# Shaping a minibinder for a Pontibacter N-acetyltransferase

The target is an N-acetyltransferase from Pontibacter, possibly a single domain of it. The site combines helices, strands and exposed loops, and faces a 73-residue binder with three helices. All structures and binding effects here come from computer modelling, not measurement.

Target sequence: MEFLIRLATPQDMPWINAQYRTVQFQESELHHEIILLATNGGQPAGMGRLVKVSDEVLELGGMFVCEPYRGSGLARKLVKALLEKAGPKTIYCLPFAHLRAFYESCGFEPVADHASVPGKVLEKWTWCNQTYPDKTLLLTQQT

Starting binder: MTDEERRAILAQYRYYAEVMYRYFRLTNAARYRPRRLTPEQEAEAARLRRIFLEAKGDPRYRRVVREARGEVN

Each step makes several swaps in the binder and is compared with the reference, the best design so far. Target residues are always marked as such.

## Helix 1 and helix 3

F24 rests on target F25, Q26 and W127, while A68 grazes target V23 and R70. Do F24L and A68V weaken binding? No, they are predicted to strengthen it, and this becomes the reference. Leucine keeps the same neighbours and adds a backbone hydrogen bond to target Q26. A smaller side chain may fit better here, though V68 could also contribute.

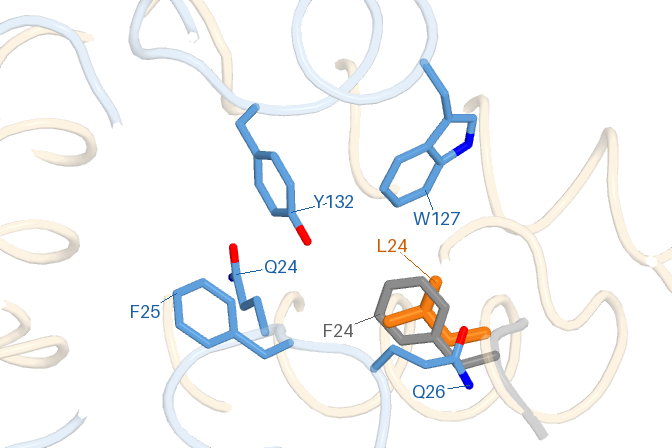
F24L beside target F25, Q26 and W127, with the old side chain gray, the new one orange and target residues blue. Only one of the repeated predictions is pictured each time, with dashes for its possible hydrogen bonds; the text goes by what most predictions agree on, which may be fewer bonds.

A8 has no steady partner, L24 and A30 meet target Q26 and W127, and V68 skims target V23. Should you expect A8E, L24W, A30L and V68I to change binding? Yes, for the worse, by prediction. W24 loses the backbone bond, and A29 leaves target W127, suggesting crowding.

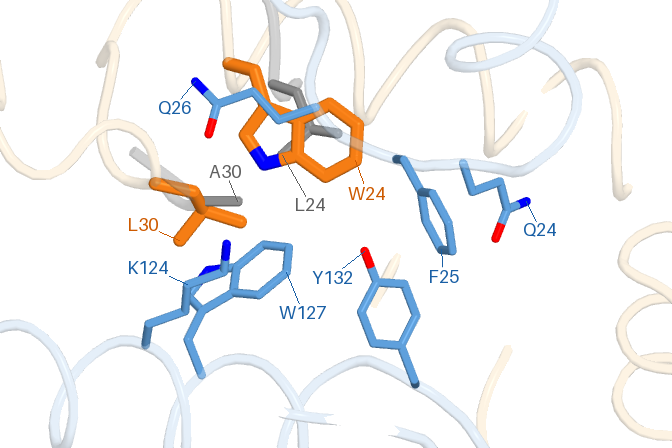
L24W and A30L near target Q26, K124 and W127.

R69 lies against target V23, F25 and F96 and pairs with target D134; V72 brushes target A75. Would R69Y and V72S help the binder engage? No, modelled engagement seems unaffected, so the reference stays. Y69 trades the salt bridge for a hydrogen bond to the backbone of target V23, perhaps an even exchange, and S72 meets target F64.

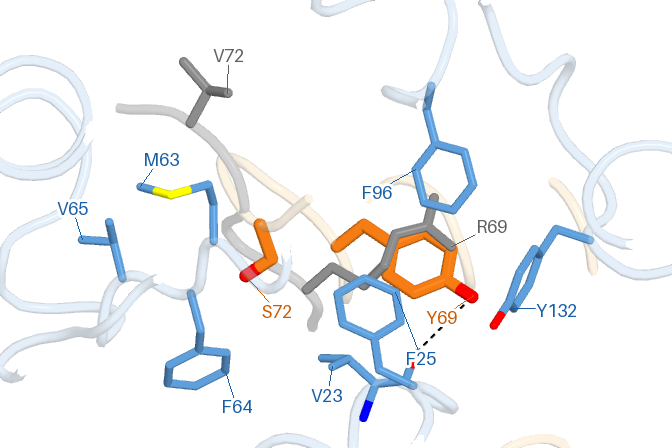
R69Y and V72S among target V23, F25, F64 and F96.

## The binder's loop and flanking helices

Y32 nestles among target V51, V53, K120, V121 and K124, hydrogen-bonding to target E59. Y13 bonds to target T22, A29 touches target W127, and R49 bonds to target T131. Are Y13W, A29H, Y32Q and R49T better, worse or a tie? Far worse, in prediction, with no reliable placement of the binder. Losing the ring from that pocket is one plausible cause.

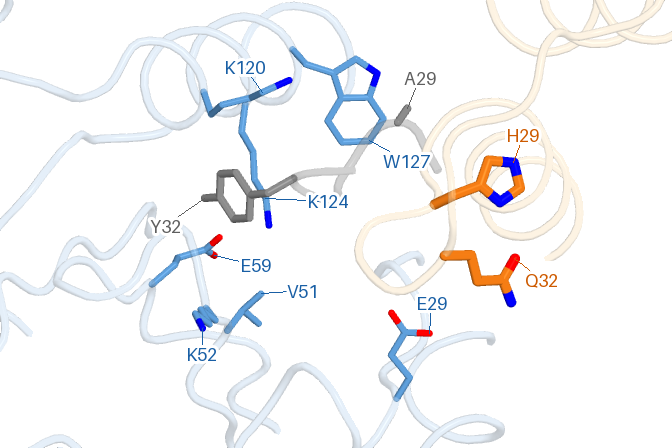
Y32Q and A29H, overlaid on the reference pose, near target V51, E59 and W127.

Y32 occupies that pocket, R33 leans on target H32, and R66 touches target H98 and pairs with target D134. With Y32E, R33P and R66L, would the binder lose grip? Yes, its predicted grip loosens greatly, leaving its position uncertain. Glutamate may be repelled by target E59, and proline may distort the loop.

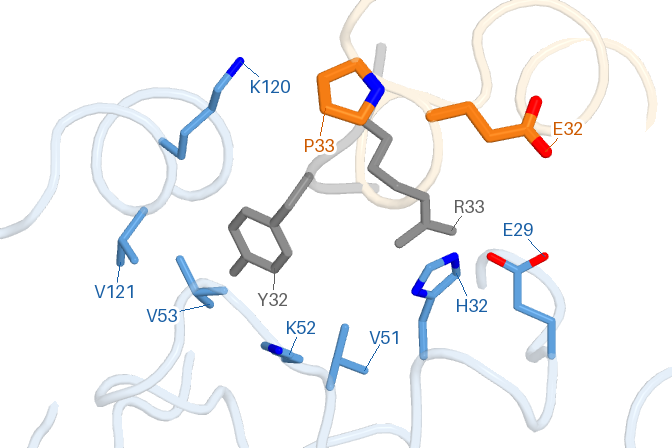
Y32E and R33P, overlaid on the reference pose, near target H32, V51 and K120.

E67 makes a backbone hydrogen bond to target R70, and Y32 sits as before. Do Y32R and E67H improve binding? No, computed binding is far worse, without a trustworthy pose. Arginine could complement target E59, but probably replaces a ring poorly between valines and lysines.

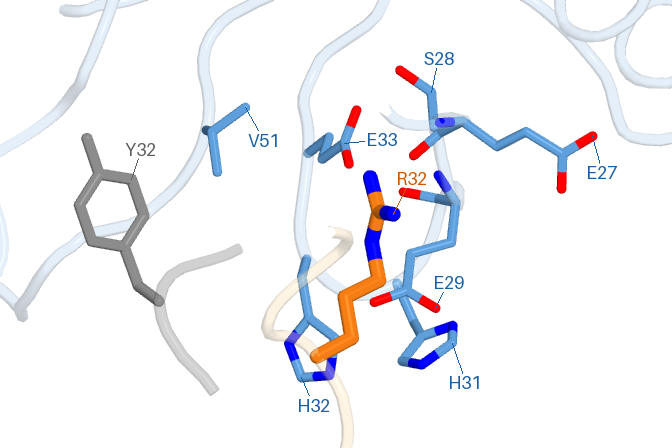
Y32R, overlaid on the reference pose, near target E29, E33 and V51.

R25 has no steady partner, and Y61 hydrogen-bonds to target Q24. Do R25L and Y61A weaken binding? Yes, the prediction falls sharply and no convincing complex forms. The sparse contacts hardly explain this; Y61 might also support the binder's fold.

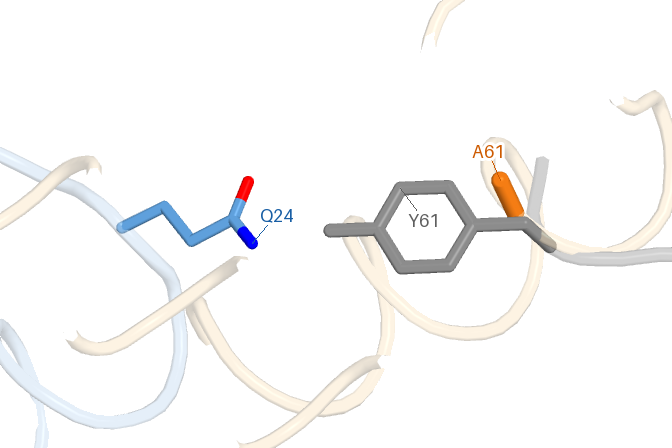
Y61A, overlaid on the reference pose, beside target Q24.

## Around target T22 to Q24 and the opposite rim

Y13 covers target T22 and Q24, Y23 touches target W127, and E71 meets target L99. Should Y13N, Y23H and E71W leave binding intact or change it? They change predicted binding much for the worse. N13 hydrogen-bonds to target Q24, but H23 and W71 make only glancing contact. Reduced packing is a likely cost.

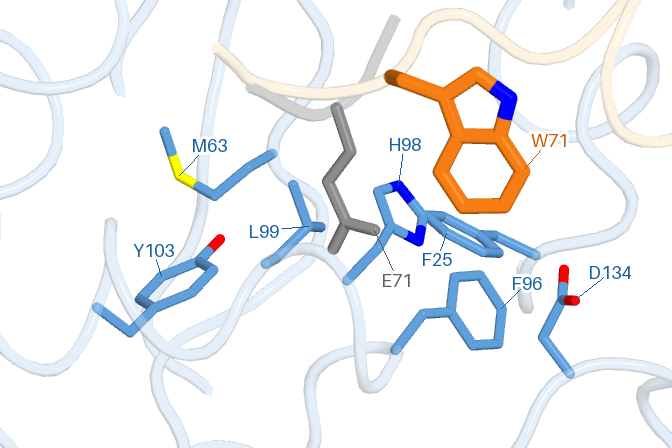
E71W near target F96, H98 and L99.

R31 forms salt bridges with target E29 and E33, R62 touches target P133, and Y13 and E71 sit as before. Would Y13E, R31Y, R62T and E71Q help engagement? No, they should hinder it severely, the model says. E13 and Q71 find no steady partner, while T62 keeps its contact. Y31 gives up both bridges, probably suiting this acidic patch poorly.

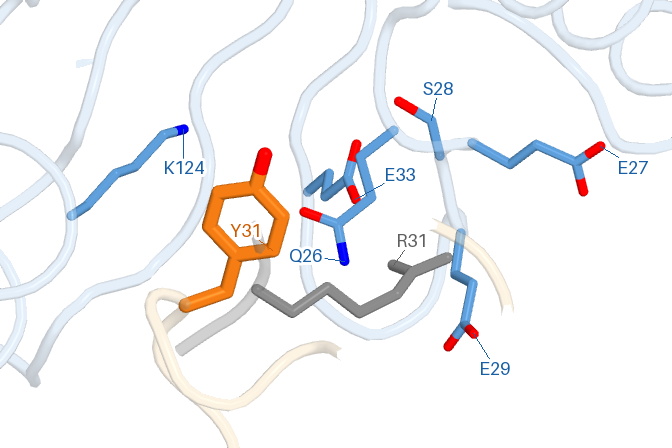
R31Y near target Q26, E29, E33 and K124.

D3 has no steady partner, Y13 bonds to the backbone of target T22, and Y16 grazes target Q24. How do D3P, Y13F and Y16D compare: better, worse or level? Better, as computed, and they enter the reference. F13 settles against target V23 and Q24, while P3 and D16 add no firm contact. The hydroxyl at 13 appears dispensable, though no swap can take sole credit.

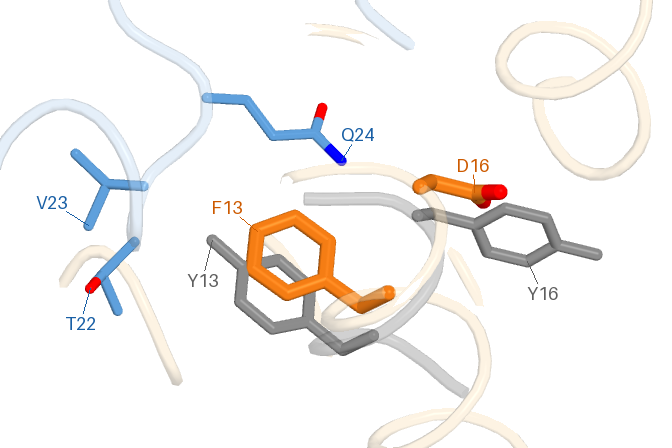
Y13F and Y16D beside target T22, V23 and Q24.

## Helix 3 and its neighbours

A29 touches target W127, V65 brushes target P133, and N73 skims the target stretch from R70 to R76. Would A29S, V65I and N73D loosen the grip? Yes, the expected grip is far weaker, with no dependable pose. These light contacts leave the cause unclear.

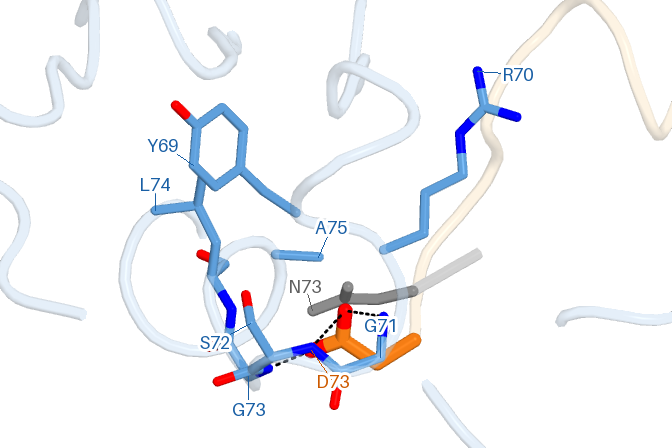
N73D near target R70, S72 and A75.

L53 touches target T131, R66 pairs with target D134, and R69 lies on target V23, F25 and F96. Do L53F, R66K and R69Y improve binding? No, predicted binding drops steeply. F53 keeps its partner and Y69 bonds to target V23, but K66 loses the salt bridge. Since R69Y appeared in an earlier tie, suspicion falls on its companions.

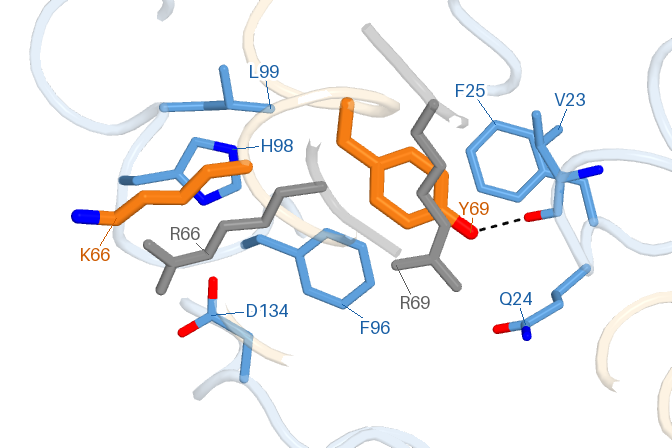
R69Y and R66K near target V23, F96, H98 and D134.

Y21 spans target R21 and E27, and V68 grazes target V23 and R70. Do Y21S and V68L weaken binding? Yes, in the model they do. L68 gains a backbone bond to target R70, but S21 no longer reaches target E27. Binder R25 also comes close to target R21, possibly adding repulsion.

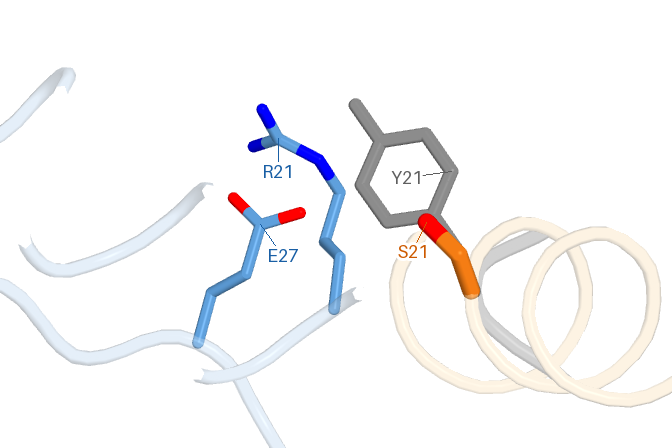
Y21S beside target R21 and E27.

## The target's R21 to E27 stretch and nearby patches

R25 and N28 lack steady partners, A30 rests on target Q26 and W127, and R69 covers target V23, F25 and F96. Should you expect R25K, N28G, A30G and R69Y to change binding? Yes, for the better, by prediction, making this the reference. K25 pairs with target E27, Y69 bonds to target V23, and A29 gains a backbone bond to target Q26. The glycines may let the loop settle more favorably.

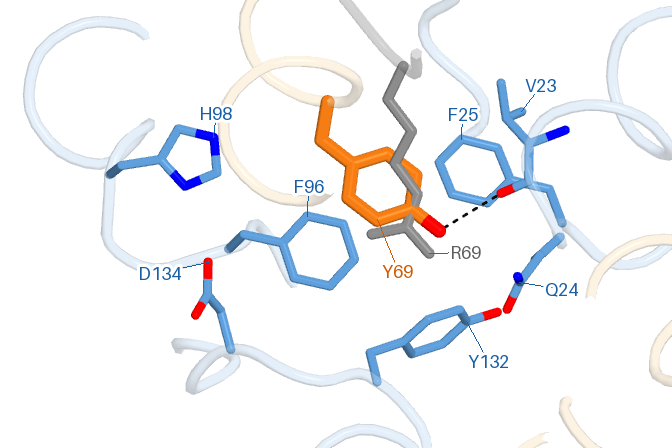
R69Y among target V23, F25 and F96.

A17 sits against target Q24, and R49 hydrogen-bonds to target Q130 and T131. Would A17D and R49M help engagement? No, they are predicted to hinder it greatly. M49 touches target W127 and T131 but loses both bonds. F13 also loses its contacts, perhaps because a charged D17 fits poorly nearby.

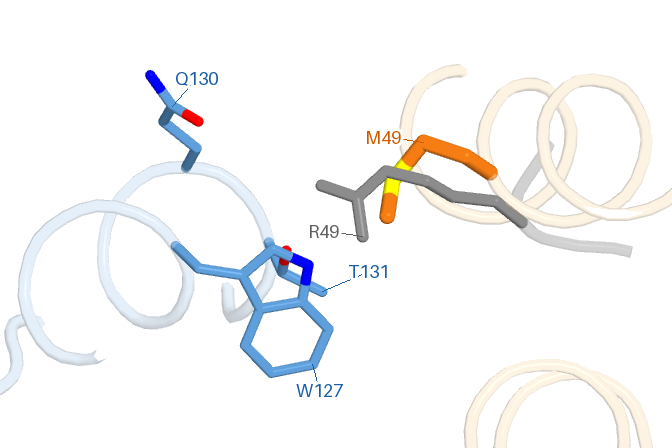
R49M near target W127, Q130 and T131.

E18 pairs with target R21, Y21 spans target R21 and E27, Y32 bonds to target E59, and R33 pairs with target E29. Are E18W, Y21Q, Y32F and R33K better, worse or a tie? Much worse, as modelled. Q21 adds a bond to target F25, but W18 and K33 lose their salt bridges. F32 fills the pocket without bonding to target E59, so lost polar pairing is a likely theme.

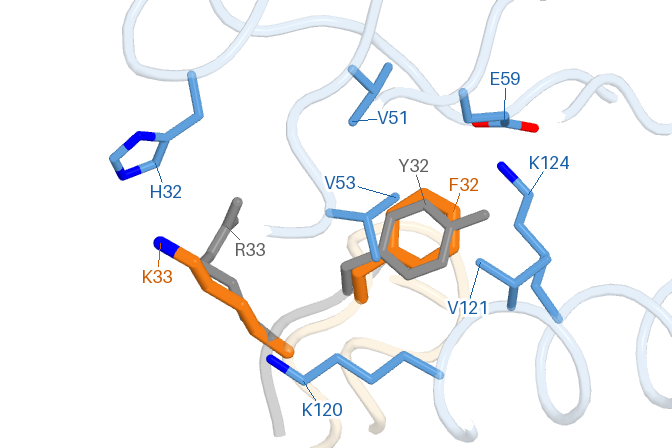
Y32F and R33K near target H32, V51, E59 and K124.

Y21 sits as before, Y69 bonds to the backbone of target V23, and E71 now pairs with target R70. Would Y21R, Y69F and E71D loosen the grip? Yes, markedly, in prediction. F69 keeps its packing without the bond, and the shorter D71 loses its bridge. The new arginine at 21 faces target R21, where like charges may repel.

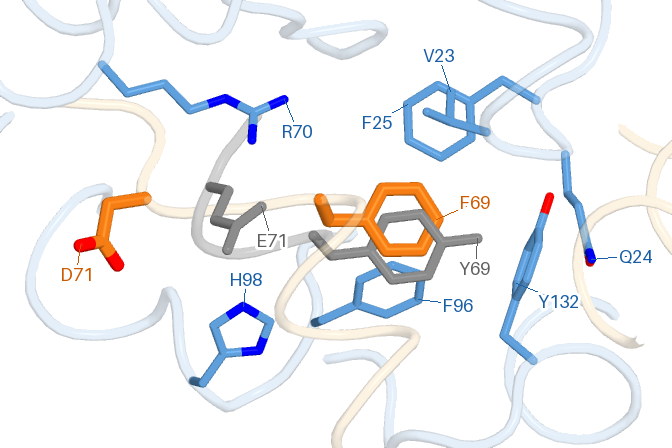
Y69F and E71D near target V23, F25, R70 and F96.

## What the target wants

The best design overall carries F24L, A68V, D3P, Y13F, Y16D, R25K, N28G, A30G and R69Y, and is predicted to bind far better than the start.

Final binder: MTPEERRAILAQFRYDAEVMYRYLKLTGAGRYRPRRLTPEQEAEAARLRRIFLEAKGDPRYRRVVREVYGEVN

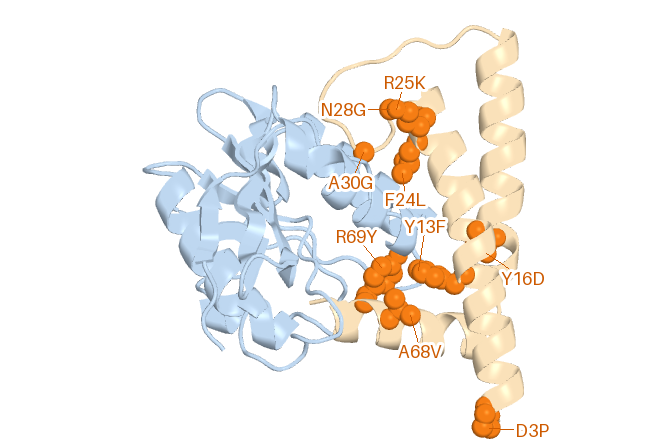
The final complex, target pale blue and binder pale orange, with side chains that differ from the start as orange spheres.

Because swaps always came in groups, each preference is an inference. The predictions favor tyrosine at binder position 32, filling the pocket beside target E59, and aromatic rings at 13, 21 and 61. Position 69 accepts tyrosine or arginine against target V23, F25 and F96. Near target Q26 and W127, they favor leucine at 24 and small residues at 28 to 30.

They also favor matched charges: E18 with target R21, K25 with target E27, R31 and R33 with target E29, R66 with target D134, and E71 with target R70. R49 supplies hydrogen bonds to target Q130 and T131.

The predictions argue against extra bulk at 24, 30 or 68, an acid at 13 or 17, any tested replacement of Y21 or Y32, and even similar-looking swaps that break a polar contact of R33, R66 or E71.